Student: The binder covers a helical patch on a YCII-related protein from Streptomycetaceae, where arginines and glutamates mix with less polar residues.

The target's sequence is MPLYLLLVYADEEAAEEAGPRTHARTLEEHRAFGRRNATLLRGGHALHPTRTAVSVRHEAPGRVTVTEGPFTGGRTALSGFYAVEAAGLDEAVALAQEVPAPFGGVEVRPVRAFD

The starting minibinder, 72 residues long, is SEEFDAAIDAFIDEASDRLDEAEENGDLDGFFDWLEELKEEYEAEGSELSDFKVLVIEIFEASKASLEAQNQ

How should I read the candidates?

Tutor: All structures and effects on binding come from prediction, with no laboratory measurement behind them. Each candidate is compared with the baseline, the best design so far. Swaps are in the binder, whose first and third helices face the patch, and the contact partners we name are the target's.

Student: Ile8 rests against the target's Glu28, and Ser63 against its Pro20. What does Ile8Leu + Ser63Pro do?

Tutor: Predicted affinity falls. Both new residues keep those partners, so the contacts explain little. Proline may strain the third helix.

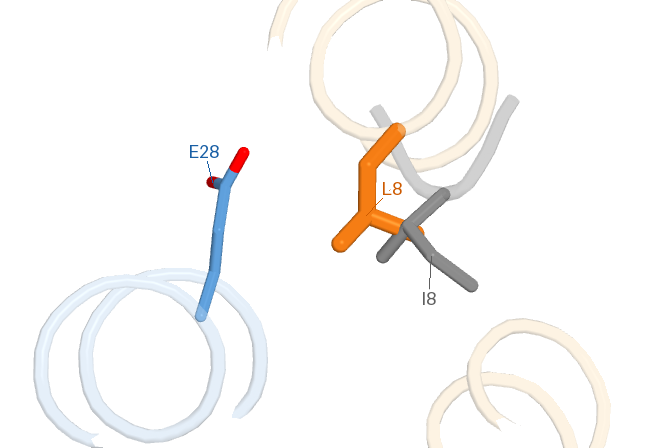
Ile8Leu beside Glu28, with the old side chain gray, the new one orange and target residues blue. These views use one predicted model apiece and draw its polar contacts as dashes; some don't hold up in repeat predictions, and the text doesn't count them.

Student: And Asp9Glu + Phe52Arg? Asp9 forms a salt bridge with Arg25 but sits near the like-charged Glu28, while Phe52 lies against Leu27, Glu28 and Arg31.

Tutor: This is expected to be a weaker binder. Glu9 only grazes Arg25. Arg52 pairs with Glu28 but brings positive charge beside Arg31, which loses its bridge to binder Glu48. Those lost bridges may outweigh the gains.

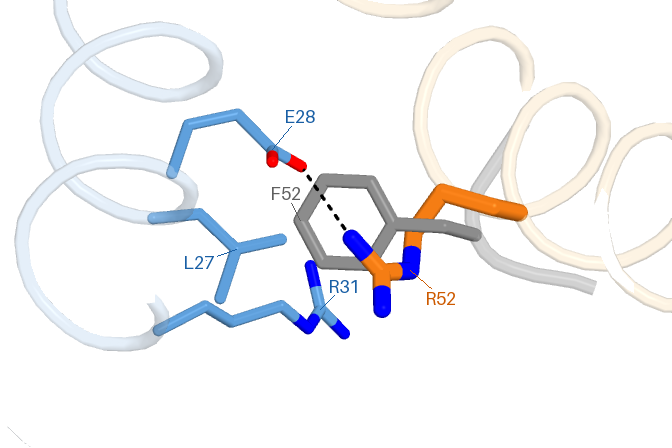
Phe52Arg with the target's Leu27, Glu28 and Arg31.

Student: Glu48 bridges to Arg31, and Ile59 covers Pro20, His23, Ala24 and Leu27. How does Glu48Asp + Ile59Leu fare?

Tutor: Its predicted affinity is lower. Asp48 has no lasting contact, probably being too short to reach Arg31, and Leu59 lets go of Pro20.

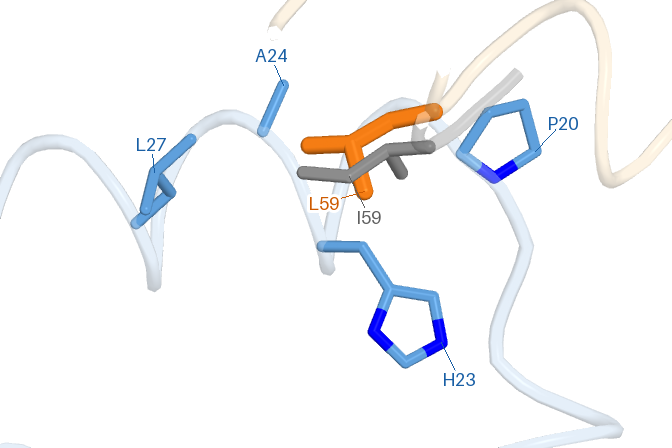
Ile59Leu with the target's Pro20, His23, Ala24 and Leu27.

Student: What about Phe52Glu + Ile59Pro, replacing the ring on Leu27, Glu28 and Arg31 and that same isoleucine?

Tutor: Predicted affinity rises, and this becomes the baseline. Glu52 bridges to both Arg31 and Arg35, plausibly outweighing its closeness to Glu28 and the loss of the Glu48 bridge. Pro59 keeps His23, Ala24 and Leu27. The swaps come together, so neither gets sole credit.

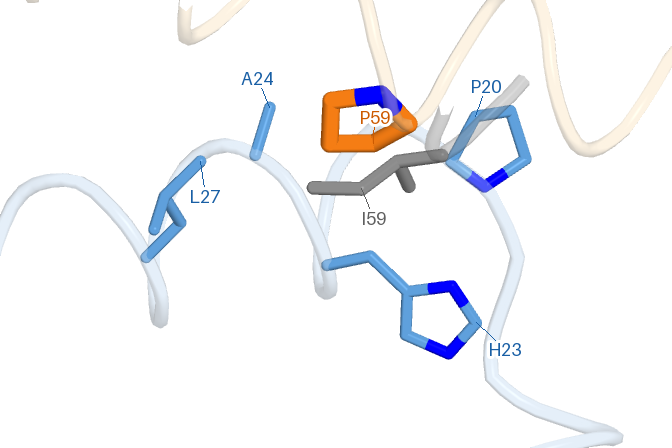
Ile59Pro with the target's Pro20, His23, Ala24 and Leu27.

Student: Now Phe4 touches Arg35, Asp9 pairs with Arg25, Pro59 sits on His23, Ala24 and Leu27, and Phe60 on Pro20 and Ala24. What of Phe4Gln + Asp9Tyr + Pro59Ser + Phe60Asn?

Tutor: Predicted affinity falls sharply, and the binder cannot be placed reliably. Making three nonpolar side chains polar may remove too much packing.

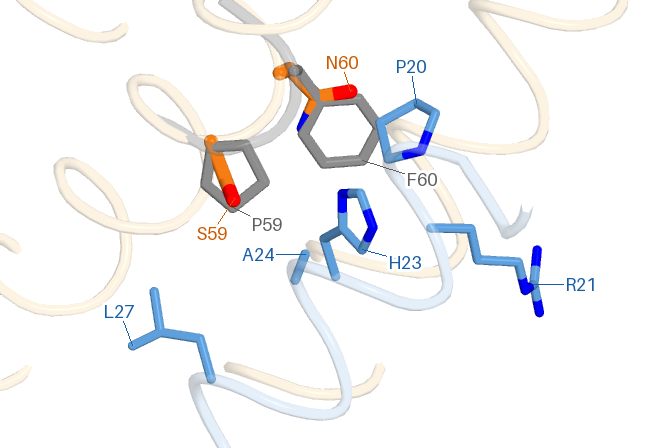
Pro59Ser + Phe60Asn overlaid on the baseline's pose, near the target's Pro20, Arg21, His23, Ala24 and Leu27.

Student: Take Asp5Val + Phe60Met. Asp5 bridges to Arg35 near Glu28, and Phe60 covers Pro20 and Ala24.

Tutor: A much weaker binder is expected, with no trustworthy placement. Valine cannot form a salt bridge, and flexible methionine may be a poor substitute for a flat ring.

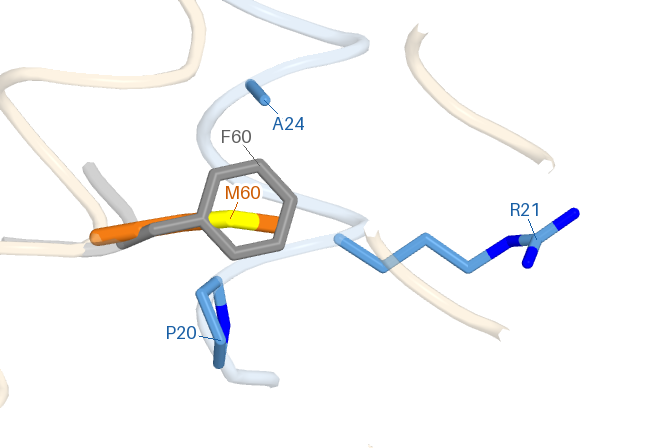
Phe60Met overlaid on the baseline's pose, near the target's Pro20, Arg21 and Ala24.

Student: Asp5 and Glu52 both pair with Arg35, and Glu52 with Arg31 too, but each lies near Glu28. What happens with Asp5Asn + Glu52Met?

Tutor: Predicted affinity is lower. Asn5 hydrogen-bonds to Arg35 and Met52 lies along Glu28 and Arg31, but their salt bridges are gone. Attraction to the arginines seems to matter more than repulsion from Glu28.

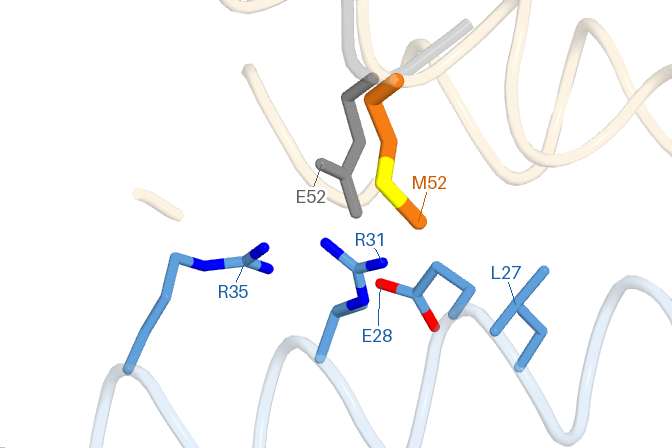
Glu52Met with the target's Leu27, Glu28, Arg31 and Arg35.

Student: How about Phe4His + Asp13Val? Phe4 leans on Arg35, and Asp13 bridges to Arg21 and Arg25.

Tutor: There is a large fall in predicted affinity. His4 finds no stable partner and Val13 only brushes the two arginines, so the first helix probably loses its hold in two places.

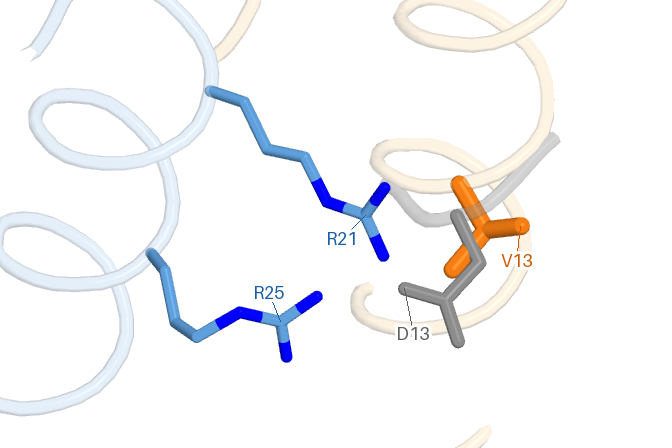
Asp13Val with the target's Arg21 and Arg25.

Student: Phe60 and Ser63 share Pro20, with Phe60 also on Ala24. Where does Phe60Tyr + Ser63Asn land?

Tutor: Far lower in predicted affinity, and the binding position becomes uncertain. Both side chains grow, so perhaps there is little room for added polar groups around Pro20.

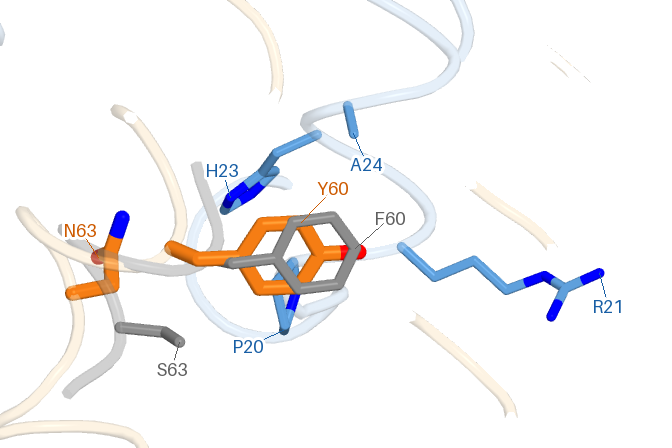
Phe60Tyr + Ser63Asn overlaid on the baseline's pose, near the target's Pro20, Arg21, His23 and Ala24.

Student: Consider Asp9Glu + Leu19Val + Leu55Gln + Ser63Ile. Asp9 pairs with Arg25, Leu19 grazes Pro20, Leu55 rests on Arg31, and Ser63 on Pro20.

Tutor: Predicted affinity falls. Gln55 and Ile63 keep their partners, while Glu9 and Val19 have no steady ones. Giving up the Arg25 bridge with nothing in its place may contribute.

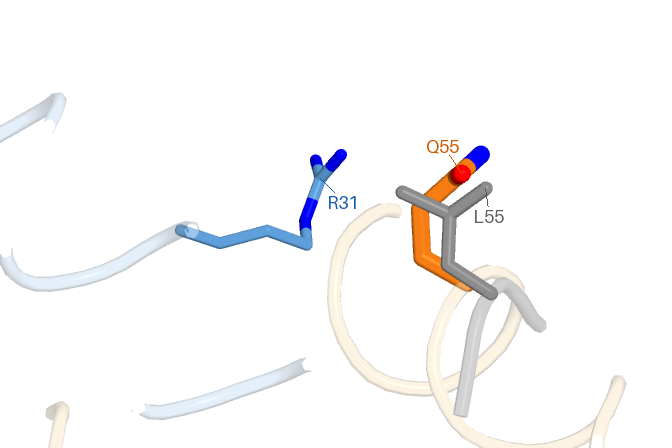
Leu55Gln with the target's Arg31.

Student: And Ile8Asn + Pro59Tyr, where Ile8 meets Glu28 and Pro59 meets His23, Ala24 and Leu27?

Tutor: This is expected to be a far weaker binder. Both positions keep their partners, and binder Asp20 and Glu23 even gain bridges to Arg21, so the contacts don't explain it. Tyrosine may be too bulky, or asparagine too polar.

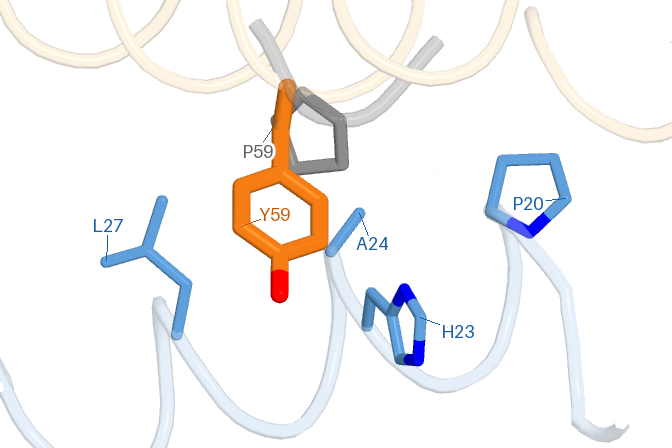
Pro59Tyr with the target's Pro20, His23, Ala24 and Leu27.

Student: What about Ile12Met + Glu52Asp + Pro59Ala + Phe60Val? Ile12 spans Ala24, Arg25 and Glu28, Glu52 holds Arg31 and Arg35, and Pro59 and Phe60 cover the area around Ala24.

Tutor: Predicted affinity falls steeply, and no dependable complex emerges. Three side chains shrink, possibly costing reach and packing, but no single swap can be blamed.

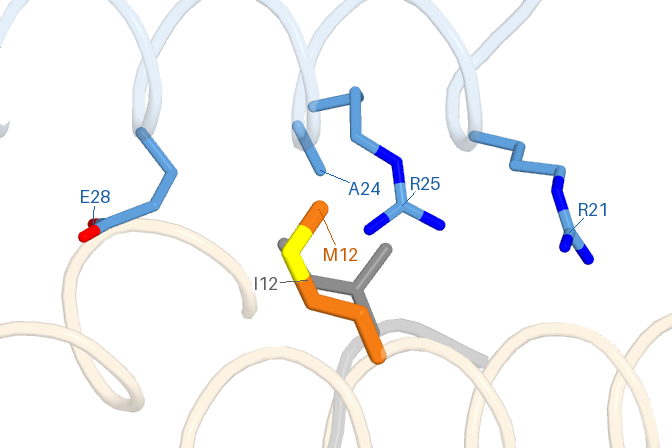
Ile12Met overlaid on the baseline's pose, near the target's Arg21, Ala24, Arg25 and Glu28.

Student: Take Ile8Leu + Pro59Val, again changing the isoleucine on Glu28 and the proline on His23, Ala24 and Leu27.

Tutor: Predicted affinity is higher, so both swaps enter the baseline. Leu8 only skims Glu28 and Arg35, Val59 keeps His23 and Ala24, and binder Val56 now meets Glu28. Valine may stay compact while restoring a backbone hydrogen bond that proline cannot make, though its effect isn't isolated.

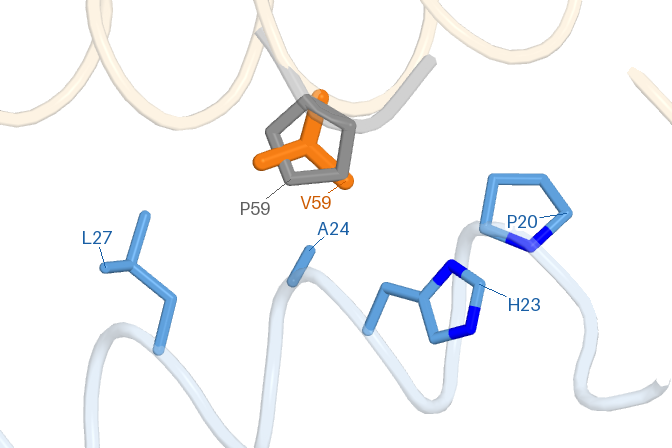
Pro59Val with the target's Pro20, His23, Ala24 and Leu27.

Student: Here Leu55 lies on Arg31 and Phe60 on Pro20. What does Leu55Gly + Phe60Trp give?

Tutor: Much lower predicted affinity, with no convincing placement. Glycine removes a side chain and tends to loosen helices, while tryptophan may not fit the space phenylalanine fills.

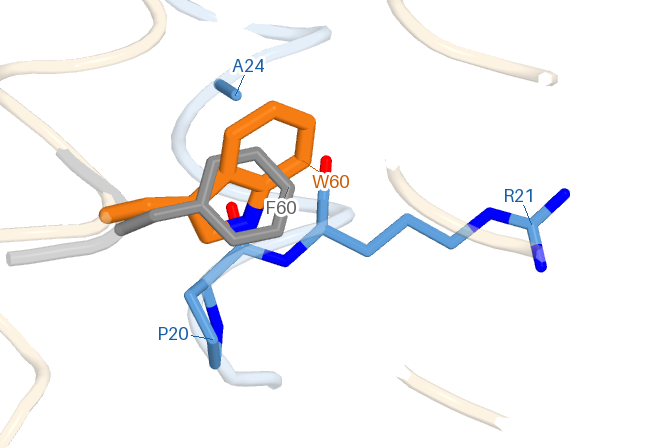
Phe60Trp with the target's Pro20, Arg21 and Ala24.

Student: And Leu8Val + Asp9Phe + Ala15Val + Asp51Asn? Leu8 skims Glu28 and Arg35, Asp9 pairs with Arg25, and the other two have no regular target contact.

Tutor: A stronger binder is expected, and all four swaps join the baseline. Val8 settles against Glu28, and Phe9 spreads over Arg25, Glu28 and Glu29. Charged side chains have nonpolar stems, and covering them may repay the lost bridge. Val15 and Asn51 stay off the target, but could still contribute indirectly.

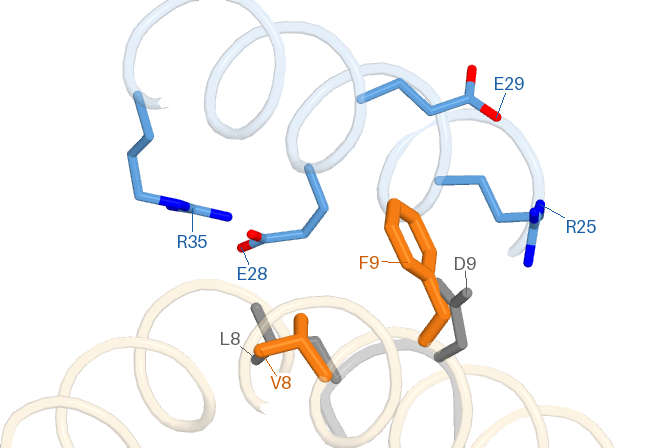
Asp9Phe + Leu8Val with the target's Arg25, Glu28, Glu29 and Arg35.

Student: What of Phe9Asp + Glu52Gln + Val59Ile + Glu61Gln? Phe9 covers Arg25, Glu28 and Glu29, Glu52 bridges to Arg31 and Arg35, Val59 touches His23 and Ala24, and Glu61 has no steady partner.

Tutor: Predicted affinity falls a long way. Asp9 regains the Arg25 bridge but sits near Glu28, and Gln52 offers hydrogen bonds to Glu28 and Arg31 in place of salt bridges. Ile59 adds Pro20 and Leu27, apparently not enough to offset the lost ring and charge.

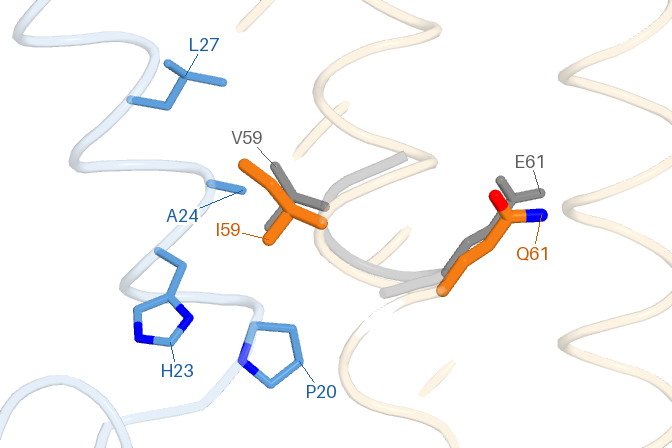
Val59Ile + Glu61Gln with the target's Pro20, His23, Ala24 and Leu27.

Student: How does Ala44Glu + Glu52Phe fare? Ala44 is away from the target, while Glu52 contacts Glu28, Arg31 and Arg35.

Tutor: Its predicted affinity is far lower. Glu44 makes no lasting contact, and Phe52 only leans on Arg31. Binder Ile12 and Val56 also leave Glu28, and Leu55 leaves Arg31, suggesting that the glutamate's bridges help seat the surrounding residues.

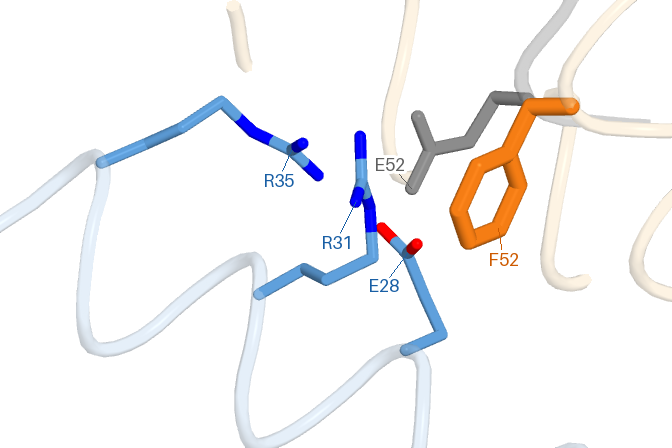
Glu52Phe with the target's Glu28, Arg31 and Arg35.

Student: Which design is best overall?

Tutor: The one carrying Ile8Val + Asp9Phe + Ala15Val + Asp51Asn + Phe52Glu + Ile59Val relative to the start. Its predicted affinity is far higher than the starting design's, and its interface is modelled with confidence.

Its sequence is SEEFDAAVFAFIDEVSDRLDEAEENGDLDGFFDWLEELKEEYEAEGSELSNEKVLVIEVFEASKASLEAQNQ

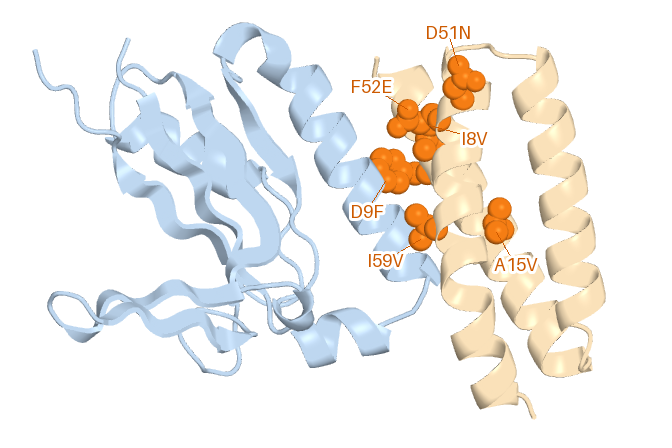
The final complex, with the target pale blue, the binder pale orange and side chains that differ from the start as orange spheres.

Student: So what does this target want from a binder?

Tutor: The predictions favor acidic side chains facing its arginines: binder Glu52 for Arg31 and Arg35, Asp5 for Arg35, and Asp13 for Arg21 and Arg25. Between these they favor nonpolar packing, with Val8, Phe9, Ile12 and Val56 around the target's Glu28, Phe4 on its Arg35 and Leu55 on its Arg31. At the other end, a compact valine at binder position 59 suits the target's His23 and Ala24, while Phe60 and the small Ser63 cover its Pro20.

They argue against neutralizing those acids, putting positive charge at 52, or placing a bulky or polar residue at 59. Replacing Phe60 looks especially risky, since every candidate that does so loses a reliable placement. Swaps always come in groups, though, so each preference is an inference.